The surface this nanobody covers on its target, an ester cyclase, includes the face of a helix, a neighbouring hydrophobic patch, and a pair of strands joined by a glycine-rich turn. The structures and effects described here come from a predictive model rather than measurement, and real binding may differ.

Target sequence: MQFKIEEIEKGLKKYSDEKASVENHLEIFDTLAFQVFSNQEWVRLHESHSDSIKVNWPDGHQSFGINTYNENLKALFVYAPDTKIISHPMKFGSGEFTCVMGIVTGTFSKPMPIAGGKFIQPTGKKYSIPMCTVGHWKNGVIAEEWLYWDNAAFMKQIGLTP

Starting nanobody: QVQLQESGGGLVQAGGSLRLSCAASGTDKTFNTMGWYRQAPGKERELVAGIVGGFLILYADSVKSRFTISRDNAKNTVYLQMNSLKPEDTAVYYCAAIYAADVDTDYWGQGTQVTVSS

Modelled complex:
């Protein structure tokens, strides 16, 4: 009897600790989305992401390192400077993983630089796109991230395709 | 020194295919904005395909559904798969790259000739 009680208590504590860890990770990610990303507070990106972050992008390519990730995030604000993540309608986690669906909005209001010294002129059109982020957390930050959104819908909304 | 080197050009019959490669060297950073341009004799250089900010992909209307841009960040290389080639696709093809938040520094390759015979 004594051994069974200790095993149950140990199992309950492990479950409680995992739940608290997931809740903490989700709270850190909310701060990233609503404050750090939406207000372009790039010096705070390390609060949620590893210096060696591995990012899996929606088209299947990968990038490595927080500086490359930061440059990719900044690029959106060049042509859509009012970009914000406005809500997280769905979020959950299990173990070392989180999954968050956010709504990102903005306006194609500034010239979009493309390689070779050219720009696509702004259409003035707004976008609102669901975006899913899966995070693998280690040592209190995301070590690997998977990003999903419908890029064709984004292009259509900002007026680059019919 | 940062260098972009194109390869994969050549002579091909109409309806054929080519795959262009552009390898970046002399840098630790992966470019987030890159593209393929082409210039036919007597014409202005035009964008063929591009990747903007790491994820937005653009194509010229004249090459949609026939050309595909892709990349391999581990090799710091961008590709252009060109299918169903037409004589009108005959041009020198150039690779270009920038960091989208720093538009003051453009990097260009030397170009590779693509010739499509009828």

Numbering runs sequentially along each chain, not by an antibody scheme. Changes are always to the binder, and each step is compared with the reference, the best design so far.

We begin with T33I in CDR1, where threonine rests against the target's Ile114 and Ala115. Under this variant, interaction with the target is predicted to be favoured, and it becomes the reference. Isoleucine keeps those contacts and reaches Pro113, probably because a larger, nonpolar side chain suits this greasy strand. CDR2 also settles differently: the binder's Gly54 hydrogen-bonds to the target's Asn72, and its Phe55 meets Leu73.

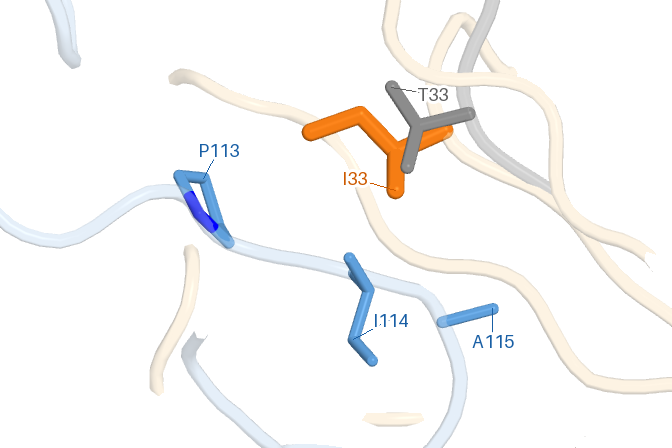
T33I beside the target's Pro113, Ile114 and Ala115, with the old side chain gray, the new one orange and target residues blue. Only one of the repeated predictions is pictured each time, with dashes for its possible hydrogen bonds; some don't hold up in repeat predictions, and the text doesn't count them.

Next comes I98Q in CDR3, whose isoleucine only grazes the target's Pro113, Ile114 and Gly117. In silico, this should not alter affinity, so the reference stays. Glutamine hydrogen-bonds to the Gly117 backbone, but the new CDR2 contacts with Asn72 and Leu73 disappear, perhaps cancelling the benefit.

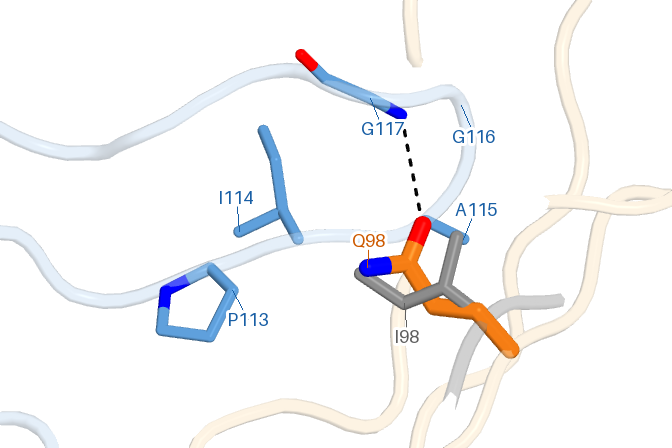
I98Q with the target stretch from Pro113 to Gly117.

V103L lengthens a CDR3 side chain lying against the target's Pro113 and Phe119. Predicted affinity remains about level with the reference, and valine stays. Leucine touches the same residues, so its extra carbon apparently finds nothing new.

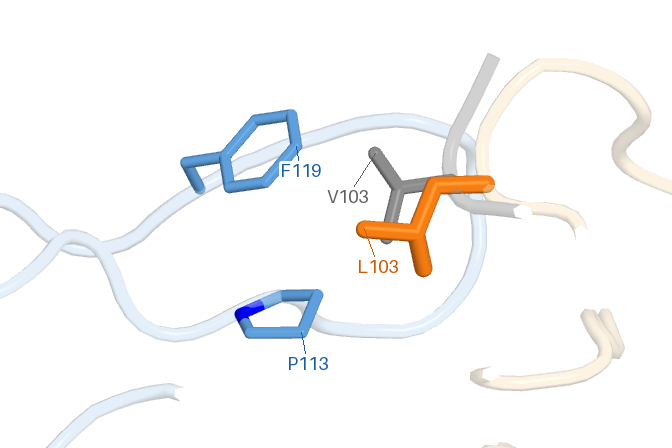
V103L next to the target's Pro113 and Phe119.

T30I replaces a CDR1 threonine that brushes the target's Thr68. The modelled interaction is essentially unaffected, and the change is set aside. Isoleucine makes the same glancing contact, suggesting a position at the rim of the interface.

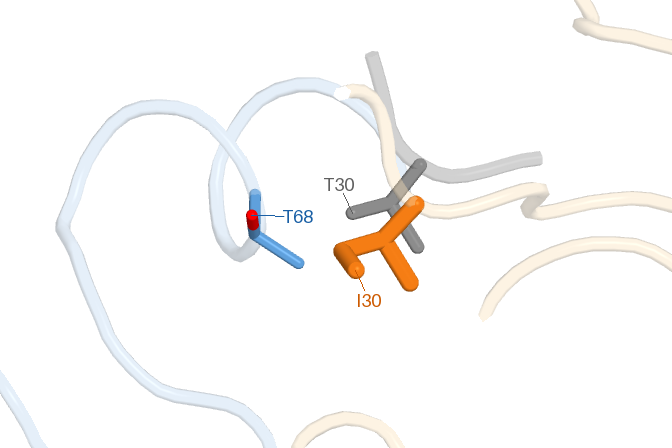
T30I near the target's Thr68.

T30I/I98Q combines those two changes at lightly touching positions, one by the target's Thr68 and one by its turn. Together they should raise affinity in silico, and both enter the reference. Gln98 now hydrogen-bonds to the backbones of both Gly116 and Gly117, while the CDR2 contacts survive. An amide is a natural partner for exposed backbone, but neither change helped alone, and the contacts do not explain the role of Ile30.

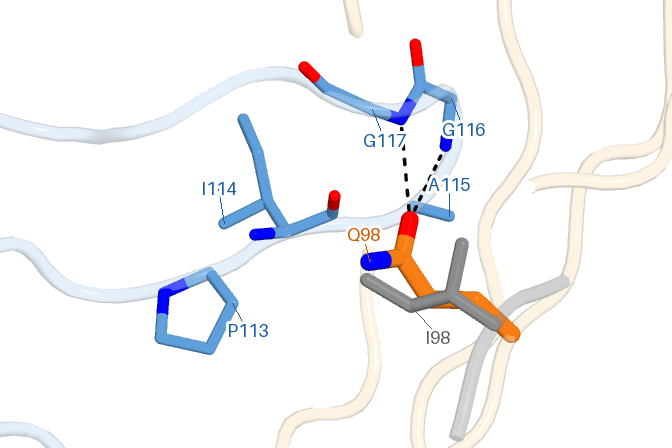
I98Q alongside target residues Pro113 through Gly117.

F55Y adds a hydroxyl to a CDR2 ring nestled among the target's Trp57, Leu73, Leu76, Met131 and Trp149. Predicted affinity falls below the reference, so phenylalanine stays. Tyrosine hydrogen-bonds to the Asn72 backbone but leaves both leucines and the methionine, and the binder's Gly54 loses its bonds to Asn72. The new polar contact seems poor compensation for the hydrophobic packing.

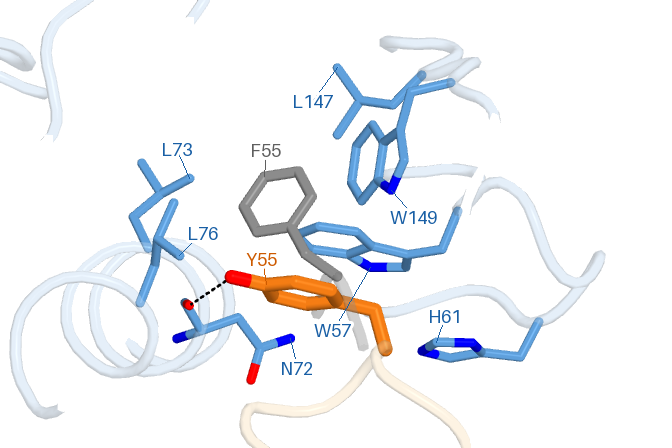
F55Y among target residues including Trp57, Asn72, Leu73, Leu76 and Trp149.

I30A/G54R trims the side chain skimming the target's Thr68 and replaces the glycine whose backbone bonds to Asn72. Under this variant, interaction is predicted to be strongly disfavoured, and it is dropped. The model cannot place the binder reliably, so there are no new contacts to read. Crowding by arginine is a plausible cause, though neither change is tested alone.

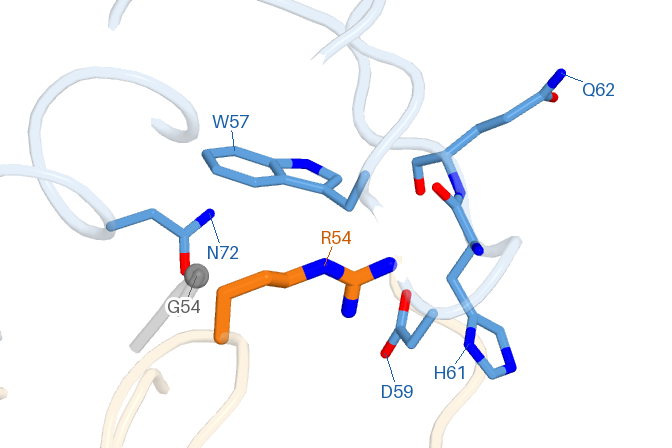
G54R with the target's Trp57, Asp59, His61, Gln62 and Asn72.

I33N/A100G alters the isoleucine lying along the target's Pro113 to Ala115 and a CDR3 alanine touching Ala75 on the helix. In silico, the pair should lower affinity, and it is not kept. Asn33 packs only against Ala115, Gly100 has no stable contact, and CDR2 loses its hold on Asn72 and Leu73. Reduced packing at either changed position could be responsible.

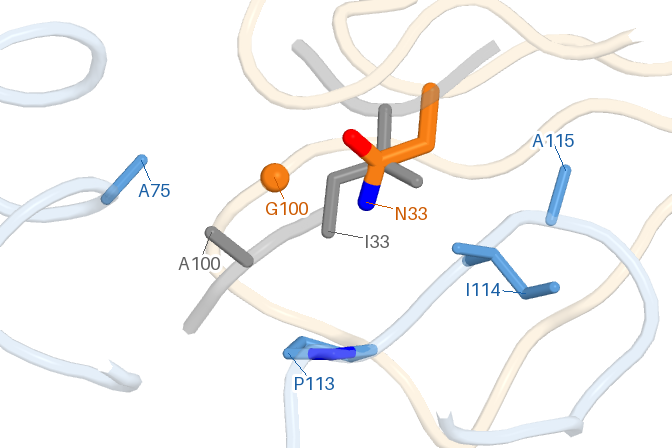
I33N and A100G with the target's Ala75, Pro113, Ile114 and Ala115.

I33N alone changes that same strand-facing isoleucine while leaving Ala100 in place. Predicted affinity is roughly retained, and the reference keeps Ile33. Asparagine hydrogen-bonds to the target's Pro113 backbone, so engaging that residue through either packing or a polar bond may suffice. The same CDR2 contacts vanish here too, which points to A100G, at least alongside Asn33, as the source of the previous loss.

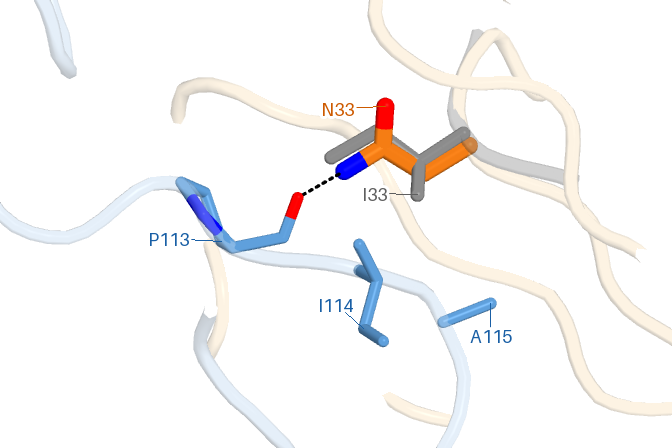
I33N beside the target's Pro113, Ile114 and Ala115.

G53H/G54P replaces adjacent CDR2 glycines, the first barely reaching the target's Asn72 and Ala75, the second bonded to Asn72. The modelled interaction is heavily disfavoured, and both glycines stay. Histidine packs against Trp57 and Asn72 and proline against Trp149, but the Gly54 hydrogen bonds are gone and the binder's Phe55 leaves Leu73 and Met131. Proline lacks a backbone NH and histidine adds bulk, so either could distort the loop.

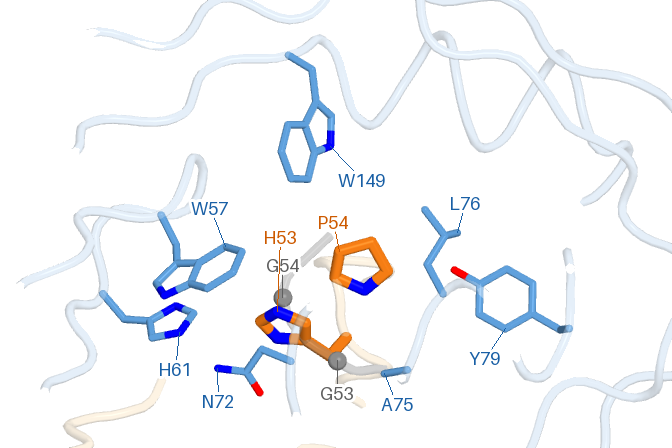
G53H and G54P among target residues including Trp57, Asn72, Ala75 and Trp149.

D106A shortens a CDR3 aspartate that presses against the target's Gly116 and Gly117. In silico, it should raise affinity, and it joins the reference. Alanine touches only Gly116, and the binder's Phe55 loses Met131, so added contact is not the explanation. Possibly it helps to remove a charge that was partly shielded from water without a hydrogen-bonding partner on the target.

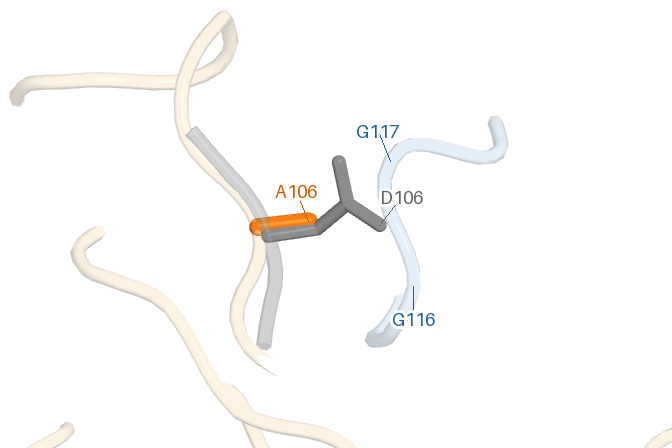
D106A at the target's Gly116 and Gly117.

N32T/L56H changes a CDR1 asparagine bonded to the target's Glu71 backbone and a CDR2 leucine packed against Met112, Phe154 and Met155. Predicted affinity drops far below the reference, which stands. Threonine touches Glu71 without the hydrogen bond, while histidine bonds to Tyr79 but gives up Met112. The missing backbone bond and a polar ring in a greasy patch are both plausible costs, and this step cannot separate them.

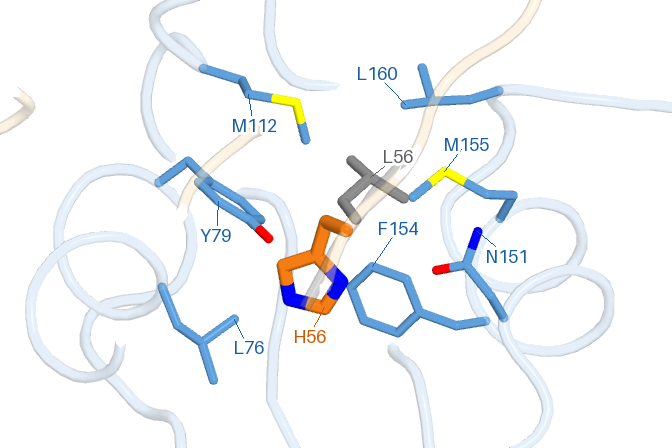
L56H among target residues including Tyr79, Met112, Phe154 and Met155.

F55M/V103L swaps the ring now touching the target's Leu73, Leu76 and Trp149, along with the valine on Pro113 and Phe119. Under this variant, interaction is predicted to be disfavoured, so neither change is kept. Methionine sits against Trp57 and Trp149, away from the leucines, and Leu103 keeps only Pro113. Since V103L was neutral earlier, suspicion falls on position 55.

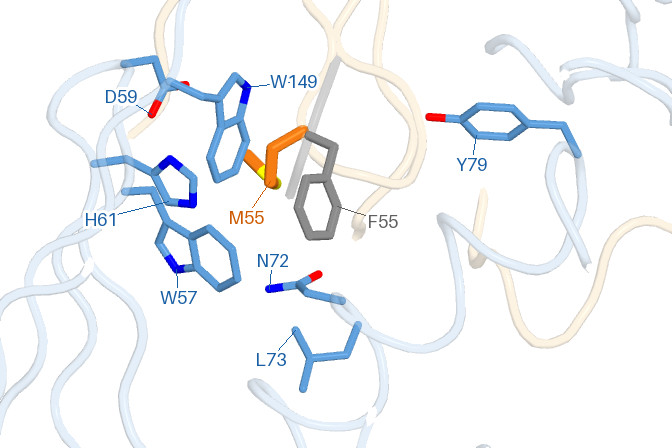
F55M with target residues including Trp57, Asn72, Leu73 and Trp149.

F55M by itself replaces only the ring between the target's leucines and Trp149. In silico, it should lower affinity, and the reference is unchanged. Methionine keeps the backbone bond to Trp149 and reaches Ile129, Met131 and Phe154, yet again misses Leu73 and Leu76. Tyrosine missed them too, suggesting that the fit of a plain aromatic ring matters more than hydrophobicity alone.

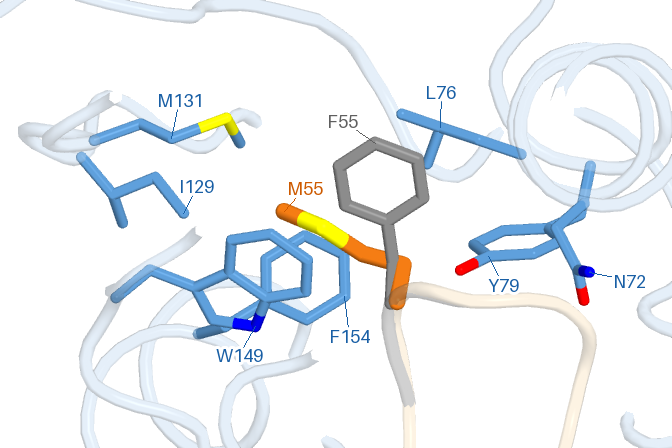
F55M with target residues including Leu76, Ile129, Met131, Trp149 and Phe154.

I30T/N32Y restores threonine at the position grazing the target's Thr68 and replaces the asparagine bonded to Glu71. Predicted affinity is greatly diminished, and the pair is discarded. Thr30 packs against Thr68 and Tyr32 against Glu71 and Ala75, but the Glu71 hydrogen bond is lost and CDR2's backbone bonds rearrange. Both large losses involving Asn32 remove that bond, which hints at its importance, although each includes a second change.

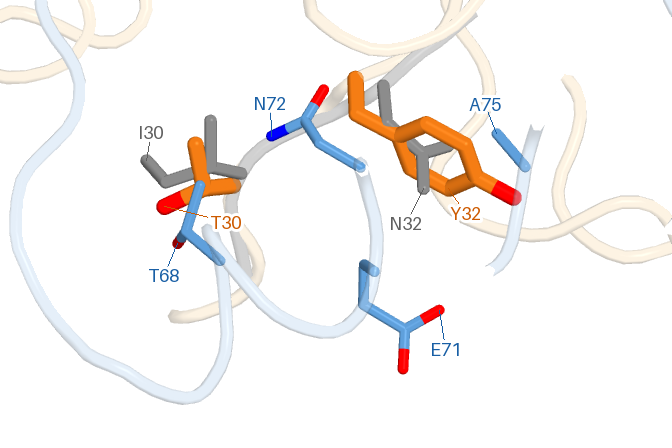
I30T and N32Y beside the target's Thr68, Glu71, Asn72 and Ala75.

The best design overall is T30I/T33I/I98Q/D106A, with a confidently modelled interface and much stronger predicted binding than the start.

Final nanobody: QVQLQESGGGLVQAGGSLRLSCAASGTDKIFNIMGWYRQAPGKERELVAGIVGGFLILYADSVKSRFTISRDNAKNTVYLQMNSLKPEDTAVYYCAAQYAADVDTAYWGQGTQVTVSS

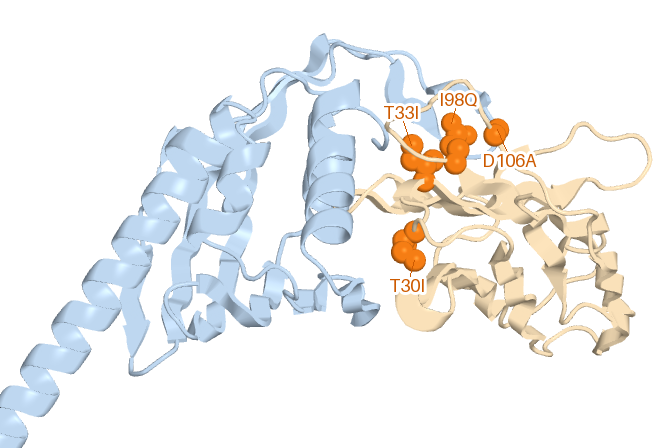
The final complex, with the target pale blue, the binder pale orange and side chains that differ from the start as orange spheres.

Along this target's strands and turn, the predictions favour isoleucine at binder position 33, though asparagine is tolerated, and valine or leucine at 103. They favour glutamine at 98, paired with Ile30, to bond to the backbone of the target's Gly116 and Gly117, and a small, uncharged alanine at 106. The binder's Tyr37, Arg71, Asn73 and Trp108 supply framework contacts that remain untested.

On the helix and hydrophobic patch, the clearest preference is phenylalanine at binder position 55, against the target's Leu73, Leu76 and Trp149, with tyrosine and methionine best avoided. Evidence from paired changes also favours keeping Asn32 for its backbone bond, Leu56 and Ala100 for nonpolar packing, and glycines at 53 and 54. Avoid adding bulk or rigidity to that glycine pair, or trading snug hydrophobic packing in CDR2 for a new hydrogen bond.